# Shaping a nanobody against a BON domain-containing protein

The target was a BON domain-containing protein from an unclassified Mesorhizobium, and the sequence used may represent just one of its domains. The binding site lay mainly along a helix that mixes charged side chains with aromatic and aliphatic ones, beside a segment near the N-terminus.

Target sequence: MIFSEKPHESVTALEIPQQFESYVAAALMRVQVLFPALKFQQCDNGVTIHGVAIAEEGNLRKALLHAVYREKIYAETLSMRRDLVSTVTAR

Starting nanobody: QVQLQESGGGLVQAGGSLRLSCAASGSIFEIIAMGWYRQAPGKQRELVAHSDDFGTIVYADSVKGRFTISRDNAKNTVYLQMNSLKPEDTAVYYCNALELSRYFVLREYWGQGTQVTVSS

Predicted complex (target, then binder):
């Protein structure tokens, strides 16, 4: 006898190393625009994603990780630009 | 699991050129980005240049126009061509790689560093 009364929710988990954690919120905002029907939750060591079709899971995970990487790299260059501007204006 | 080996550092006079190389080896599934950071004595590690597998390239403003990053993805190797070197470029240069494992774990790897010294 099999009890299968409730549909199983599709949940995908993606581990994000701690050094990238501060870029996750911005990355999720960008990815949410691309995937408006999905639910993203940031957790202690990554992201959980609800409502994803199994066939699309790999592409979604890769897209999210690339978004995290890009946020980190651009933030690092933005910090260097701020330092350069401060030096020039301080004369 | 992934090992990064830098080469090409050394001593050079101001105005000179160096080419750094970094090869990734070991148990590699997919390297999605590779690049270079540097750390001068008493300073924090800073980004120099980074390249991803979608063709995005980023440079620190201080090296733009003088340094060129390139990748050979078949060899999992990244290069940094450094021209018009200045004493301010003196630092330990570290190779950095981001791997996406087959289990969708993002992993970051660092090389041991190679010294670049630019004399006046």
């Amino acid at each position: 006898m099999i009890f299968s009364e409730k549909p199983h929710e599709s949940v995908t988990a993606l581990e994000i190393p701690q050094q990238f954690e501060s870029y996750v919120a911005a990355a999720l905002m960008r990815v949410q625009v691309l995937f408006p029907a999905l639910k993203f939750q940031q957790c202690d060591n990554g992201v959980t994603i609800h409502g994803v079709a199994i066939a699309e899971e790999g592409n979604l995970r890769k897209a999210l990780l690339h978004a995290v990487y890009r946020e980190k790299i651009y933030a690092e260059t933005l910090s260097m630009r701020r330092d350069l501007v401060s030096t020039v204006t301080a004369r | 699991q992934v090992q990064l080996q830098e080469s090409g550092g050394g001593l050079v006079q101001a105005g000179g050129s160096l080419r750094l190389s970094c090869a990734a080896s070991g148990s590699i599934f997919e390297i999605i980005a590779m690049g270079w950071y540097r750390q001068a004595p008493g300073k924090q590690r800073e980004l120099v240049a980074h390249s991803d597998d979608f063709g995005t390239i980023v440079y620190a403003d201080s090296v733009k126009g003088r340094f060129t990053i390139s990748r050979d993805n078949a060899k999992n190797t990244v290069y940094l061509q450094m021209n018009s070197l200045k004493p301010e470029d003196t630092a330990v240069y570290y190779c950095n790689a981001l791997e996406l494992s087959r289990y969708f774990v993002l992993r970051e790897y660092w090389g041991q560093g190679t010294q670049v010294t630019v004399s006046s």

All structures and outcomes here were computed, not measured, so the effects on binding may be mistaken. Residues are numbered sequentially along each chain, not by an antibody scheme. Each variant was built on the best design so far, the incumbent, and compared with it.

## CDR1 and the flank of CDR2

The mutation A33P, in CDR1, was computed to be favorable. The binder's Ala33 had rested against target Tyr69, and proline kept that contact. The differences appeared in CDR3, where Leu100 moved from target Lys62 to His66 and Phe104 left target Gly58. Proline restricts the backbone, so it may have altered how the neighboring loops settled. This variant became the incumbent.

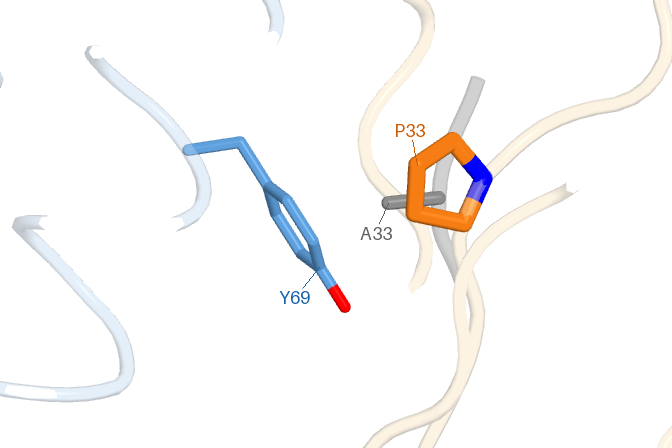
The A33P mutation beside target Tyr69, with the old side chain in gray, the new one in orange and the target in blue. The close-ups each come from a single predicted structure, whose polar contacts are dashed; some don't hold up in repeat predictions, and the text doesn't count them.

I57T, in CDR2, ranked better and was carried forward. Neither isoleucine nor the smaller, more polar threonine made a lasting contact with the target. Elsewhere, binder Phe29, Pro33 and Leu100 gained contacts with target Arg61, Leu65 and Leu14, respectively, while salt bridges to target Lys62 and Arg81 disappeared. Any benefit was presumably indirect, and the contacts do not reveal its cause.

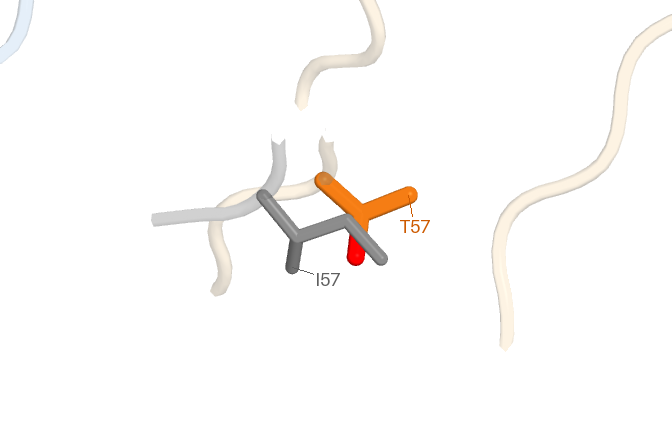
The I57T mutation, with no target residue near enough to be drawn.

## CDR3 and the CDR2 contact with target His66

L106D, in CDR3, was predicted to be severely damaging. In the incumbent, Leu106 lay against target Ile16, Pro17 and Phe20, and its backbone formed a hydrogen bond with that of target Glu15. With aspartate, the nanobody could not be placed reliably on the target. Burying a carboxylate among nonpolar groups strips it of water without supplying a partner, which is a likely explanation. Leucine was retained.

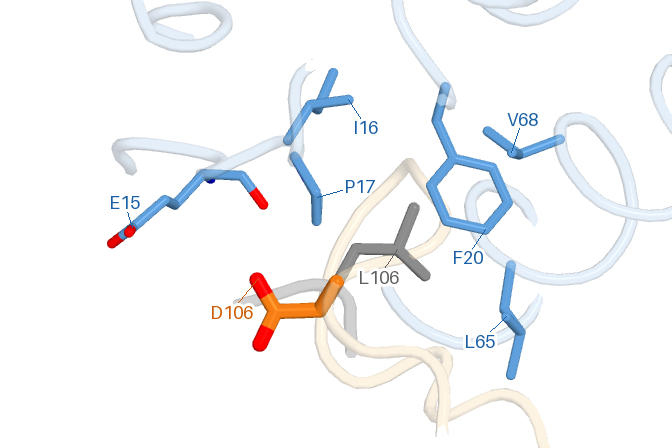
L106D laid onto the earlier design's pose, with target Glu15, Ile16, Pro17, Phe20, Leu65 and Val68.

The variant carrying L100R, also in CDR3, ranked far worse and was dropped. Binder Leu100 had nestled among target Leu14, Arg61, Leu64 and Leu65, whereas the arginine variant had no dependable binding geometry. A long, positive side chain would probably be a poor match for a cluster of leucines bordered by another arginine.

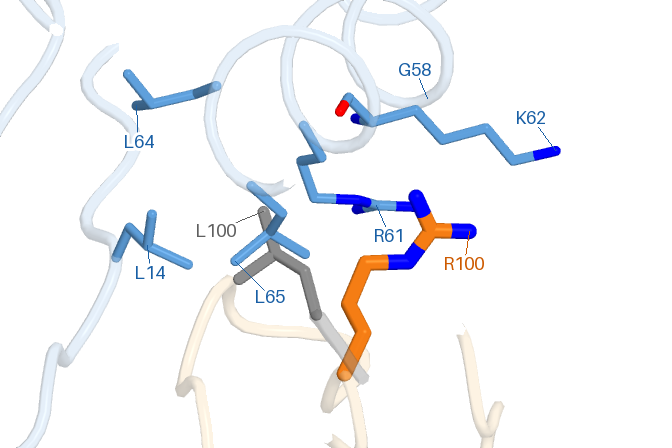
L100R among target Leu14, Gly58, Arg61, Lys62, Leu64 and Leu65.

In CDR2, F54L was greatly inferior by the score. Both phenylalanine and leucine touched target His66. Binder Leu106 gained target Leu65, but the contacts that Phe29, Pro33 and Leu100 had acquired with I57T were lost. A flat aromatic ring may suit the histidine in a way that a branched aliphatic group cannot, so keeping a contact need not mean keeping its quality. The binder kept Phe54.

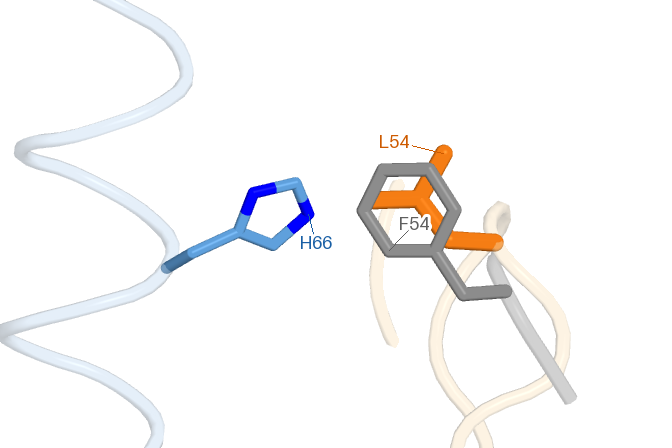
F54L next to target His66.

F54H in CDR2 and E99H in CDR3, made together, were computed to be highly unfavorable. Beforehand, binder Phe54 leaned on target His66, while binder Glu99 only grazed target Leu65. Afterward, no trustworthy complex emerged. Histidine keeps a ring at position 54 but is more polar, and at position 99 it removes a negative charge. Either change or both could have been responsible, and neither was kept.

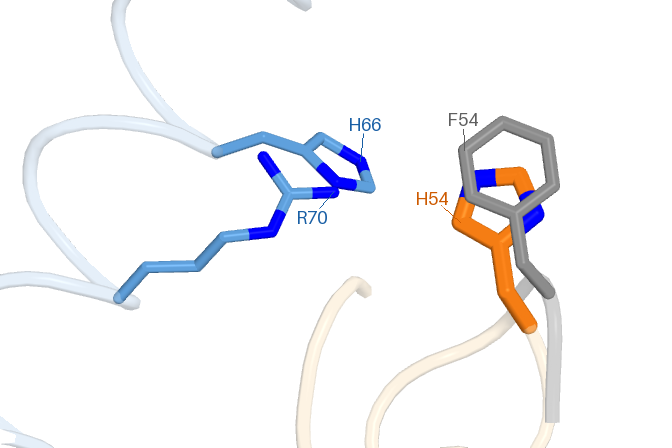
F54H with target His66 and Arg70.

## CDR3 around target Arg61 and Leu65

F104D ranked worse than the incumbent. The binder's Phe104 had spread across target Thr12, Leu14, Glu57, Leu60, Arg61 and Leu64. Aspartate still touched target Leu14 and Arg61, preserved a backbone hydrogen bond to Glu15, and added a salt bridge with Arg61. That charge pair apparently did not repay the loss of the broad surface covered by the ring, and the mutation was discarded.

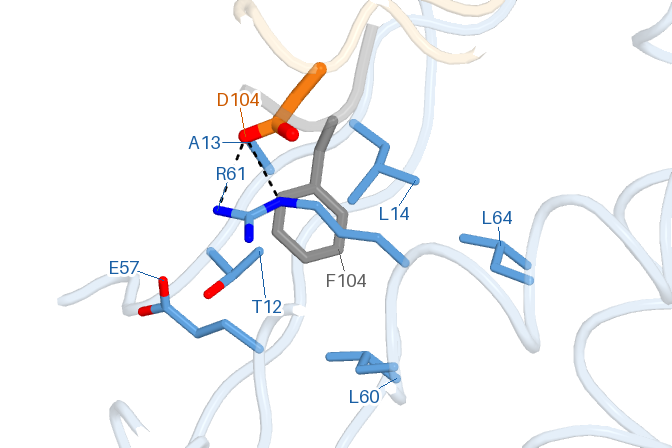
F104D with nearby target residues, including Thr12, Leu14, Glu57, Leu60, Arg61 and Leu64.

With L100Y, the design was far inferior by the score. Tyrosine kept the leucine's contact with target Leu65, reached Lys62 and formed a hydrogen bond to His66, but gave up Leu14, Arg61 and Leu64. Together with the arginine result, this suggested that the position accommodates a compact nonpolar side chain more readily than a large one with a polar tip. The incumbent stood.

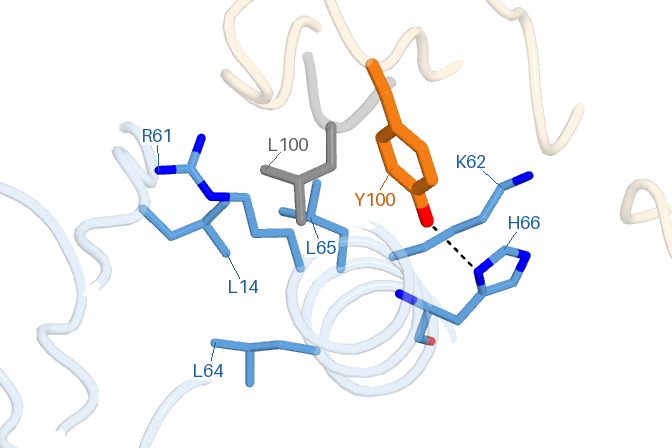
L100Y with target Leu14, Arg61, Lys62, Leu64, Leu65 and His66.

The pairing of P33G in CDR1 with L100I in CDR3 was predicted to be advantageous. Binder Pro33 had contacted target Leu65 and Tyr69, whereas glycine merely brushed Tyr69. Isoleucine sat against target Lys62 and Leu65, leaving Leu14, Arg61 and Leu64. Among other shifts, binder Ile32 gained target Tyr69 and binder Phe104 regained target Gly58.

Isoleucine surrendered the same contacts as tyrosine had, so their loss alone is unlikely to explain the tyrosine result. Glycine's flexibility and isoleucine's different branching may have let the loops settle anew, but neither mutation was tested alone. Both entered the incumbent.

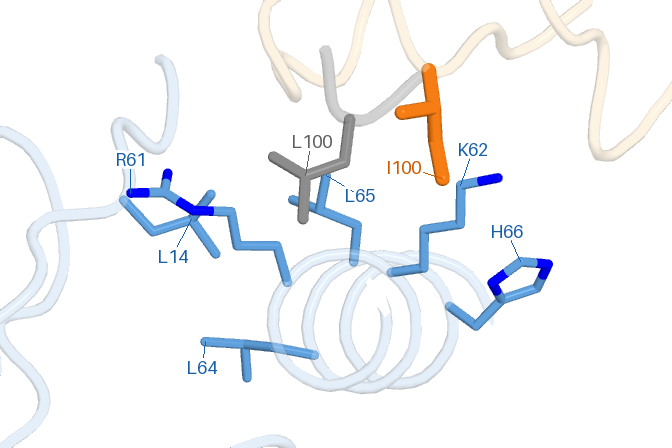
L100I with target Leu14, Arg61, Lys62, Leu64, Leu65 and His66.

F104L was computed to be unfavorable and was set aside. In the new incumbent, Phe104 covered target Gly58, Arg61 and Lys62, and leucine held the latter residues but missed Gly58. A glycine leaves a shallow patch on the surface of a helix, which a flat ring probably covers better than a shorter, branched side chain does.

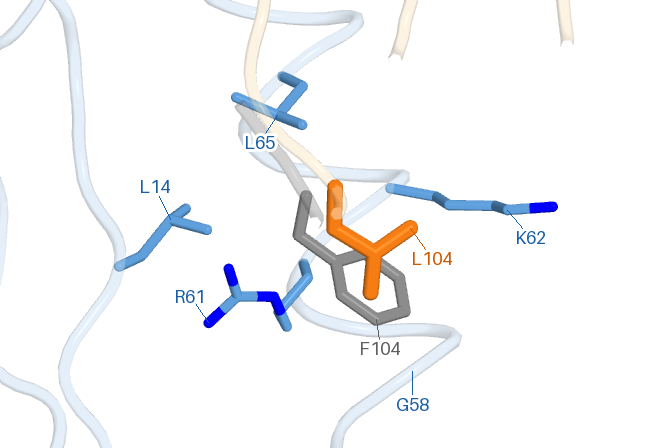
F104L near target Leu14, Gly58, Arg61, Lys62 and Leu65.

At the neighboring position, V105P ranked much worse. Valine had touched target Pro17, and proline extended this to Glu15 and Leu65. The backbone at binder Ser101 and Phe104 gained hydrogen bonds to target Arg61, yet Phe104 lost its packing against target Gly58 and Arg61, and binder Ile32 left target Tyr69. Proline may have bent CDR3 into a shape that traded valuable contacts for lesser ones. Valine stayed.

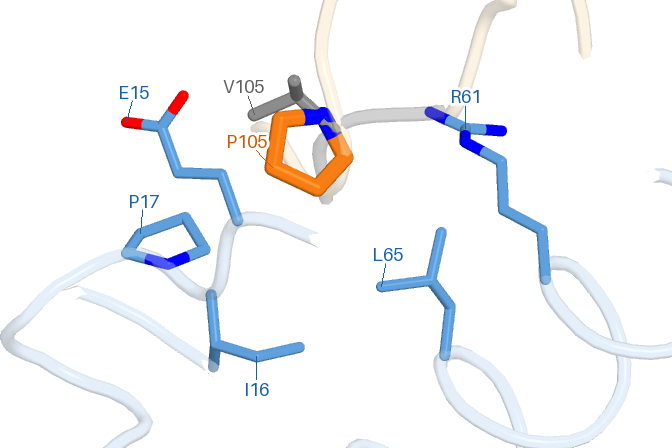
V105P with target Glu15, Ile16, Pro17, Arg61 and Leu65.

## The surface around target Tyr69

D52V, in CDR2, was inferior by the score and was not adopted. Aspartate and valine both lay against target Tyr69, and nothing else changed, so the contacts leave the result unexplained. One possibility is that the negative charge complemented nearby target Arg70, its salt-bridge partner in the starting design.

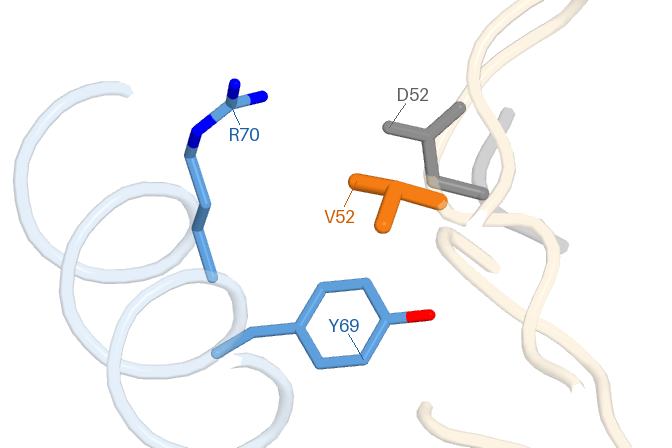
D52V beside target Tyr69 and Arg70.

The CDR3 mutation L98F was computed to be favorable. Leucine had touched target Phe20 and Tyr69, and phenylalanine kept both while reaching Lys72 and Ile73. Binder Asp52 recovered its salt bridge with target Arg70, and binder Leu106 gained target Tyr69. In exchange, binder Tyr37 lost a hydrogen bond to target Lys72, and binder Val58 left target Ile73. The larger ring plausibly filled this partly aromatic surface more completely, and the variant became the incumbent.

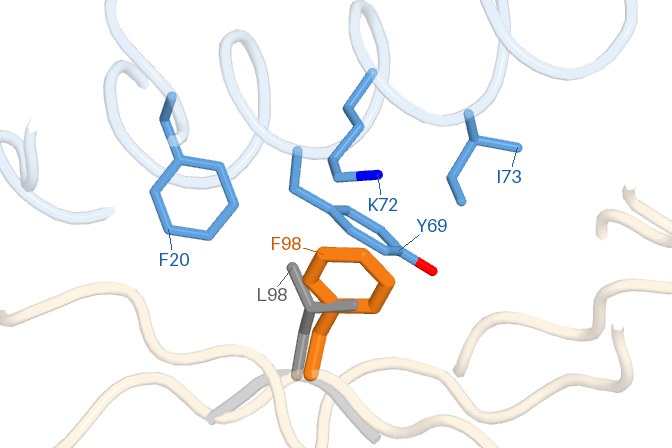
L98F among target Phe20, Tyr69, Lys72 and Ile73.

I32S, in CDR1, was predicted to be damaging. Isoleucine had spanned target His66 and Tyr69. Serine still touched Tyr69 and gained a backbone hydrogen bond with it, but no longer reached His66. Nonpolar bulk across the two rings seemed to be worth more than the added bond, and isoleucine remained.

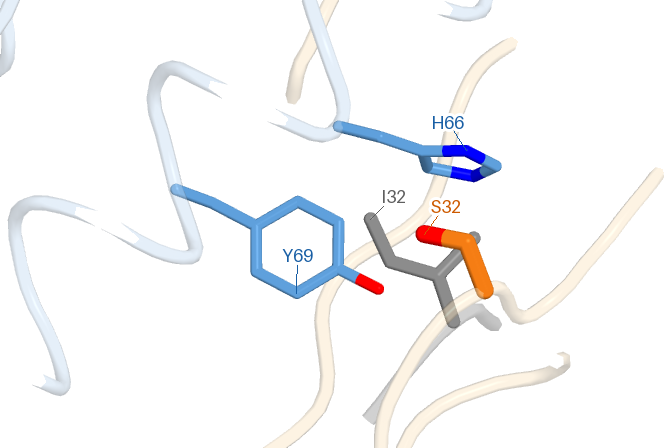
I32S with target His66 and Tyr69.

## Toward the ends of the target helix

F104Y was predicted to be tolerated, ranking about level with the incumbent. Tyrosine covered target Gly58, Arg61 and Lys62 just as phenylalanine had. Binder Asp52 and Asp53 gained contacts with target His66, and binder Val58 with target Ile73, without an evident net benefit. Set beside the aspartate and leucine variants, this pointed to the aromatic ring as the useful feature. The incumbent kept phenylalanine.

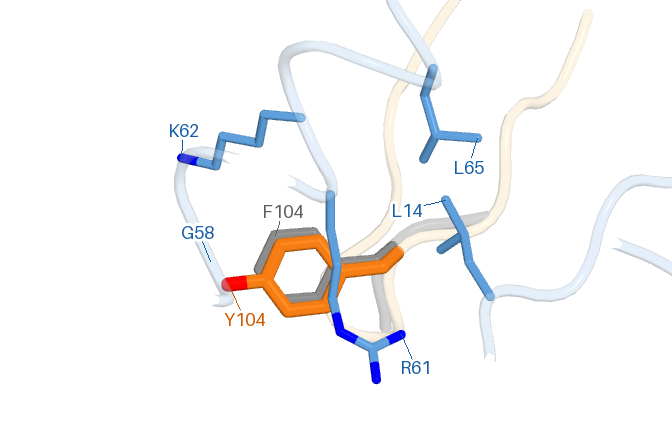
F104Y near target Leu14, Gly58, Arg61, Lys62 and Leu65.

A variant combining V58L in CDR2 with L106T in CDR3 ranked far worse. Binder Val58 had touched target Thr77, and binder Leu106 had rested on target Phe20, Val68 and Tyr69. No convincing bound arrangement was found for the variant. Placing a smaller, polar residue at position 106 echoed L106D, although the extra bulk at position 58 may also have contributed. Neither mutation was carried forward.

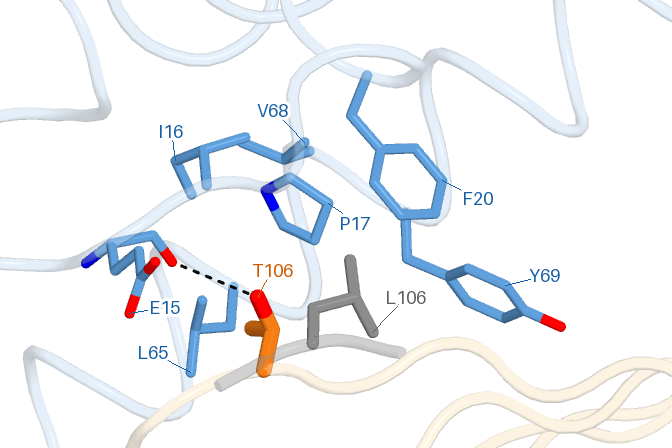
L106T with target Glu15, Ile16, Pro17, Phe20, Leu65, Val68 and Tyr69.

## The interface as a whole

The best design overall carried A33G, I57T, L98F and L100I relative to the starting nanobody. It ranked far better than the start, and its interface was predicted with confidence.

Final nanobody: QVQLQESGGGLVQAGGSLRLSCAASGSIFEIIGMGWYRQAPGKQRELVAHSDDFGTTVYADSVKGRFTISRDNAKNTVYLQMNSLKPEDTAVYYCNAFEISRYFVLREYWGQGTQVTVSS

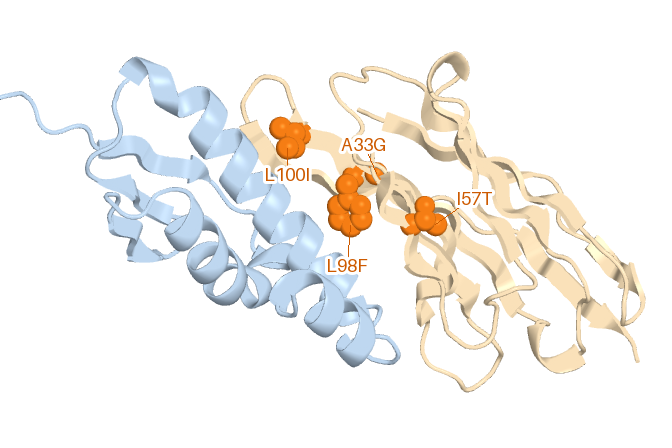
The final complex, with the target in pale blue, the binder in pale orange and the side chains that differ from the start as orange spheres.

The predictions favored a binder that covers the target helix with well-fitted aromatic and aliphatic side chains. In CDR3, that meant phenylalanine at 98 against target Phe20, Tyr69, Lys72 and Ile73, and phenylalanine or tyrosine at 104 over target Gly58, Arg61 and Lys62. It also meant a compact aliphatic residue at 100 against target Leu65, and leucine at 106 on target Phe20, Val68 and Tyr69.

In the other loops, the predictions preferred the binder's Ile32 and Phe54 around target His66, Asp52 near target Arg70, and Thr57 outside the direct contacts. Binder Gly33 was supported only in combination with Ile100. Salt bridges from binder Glu30 and Glu108 to target Lys62 and Lys72 also appeared in the modelled interface, though their value was not tested.

The computed results argued against charged residues at binder positions 100, 104 and 106, tyrosine at 100, proline at 105, and leucine in place of the rings at 54 and 104. On this surface, a new hydrogen bond or salt bridge was not predicted to make up for the loss of well-fitted nonpolar packing.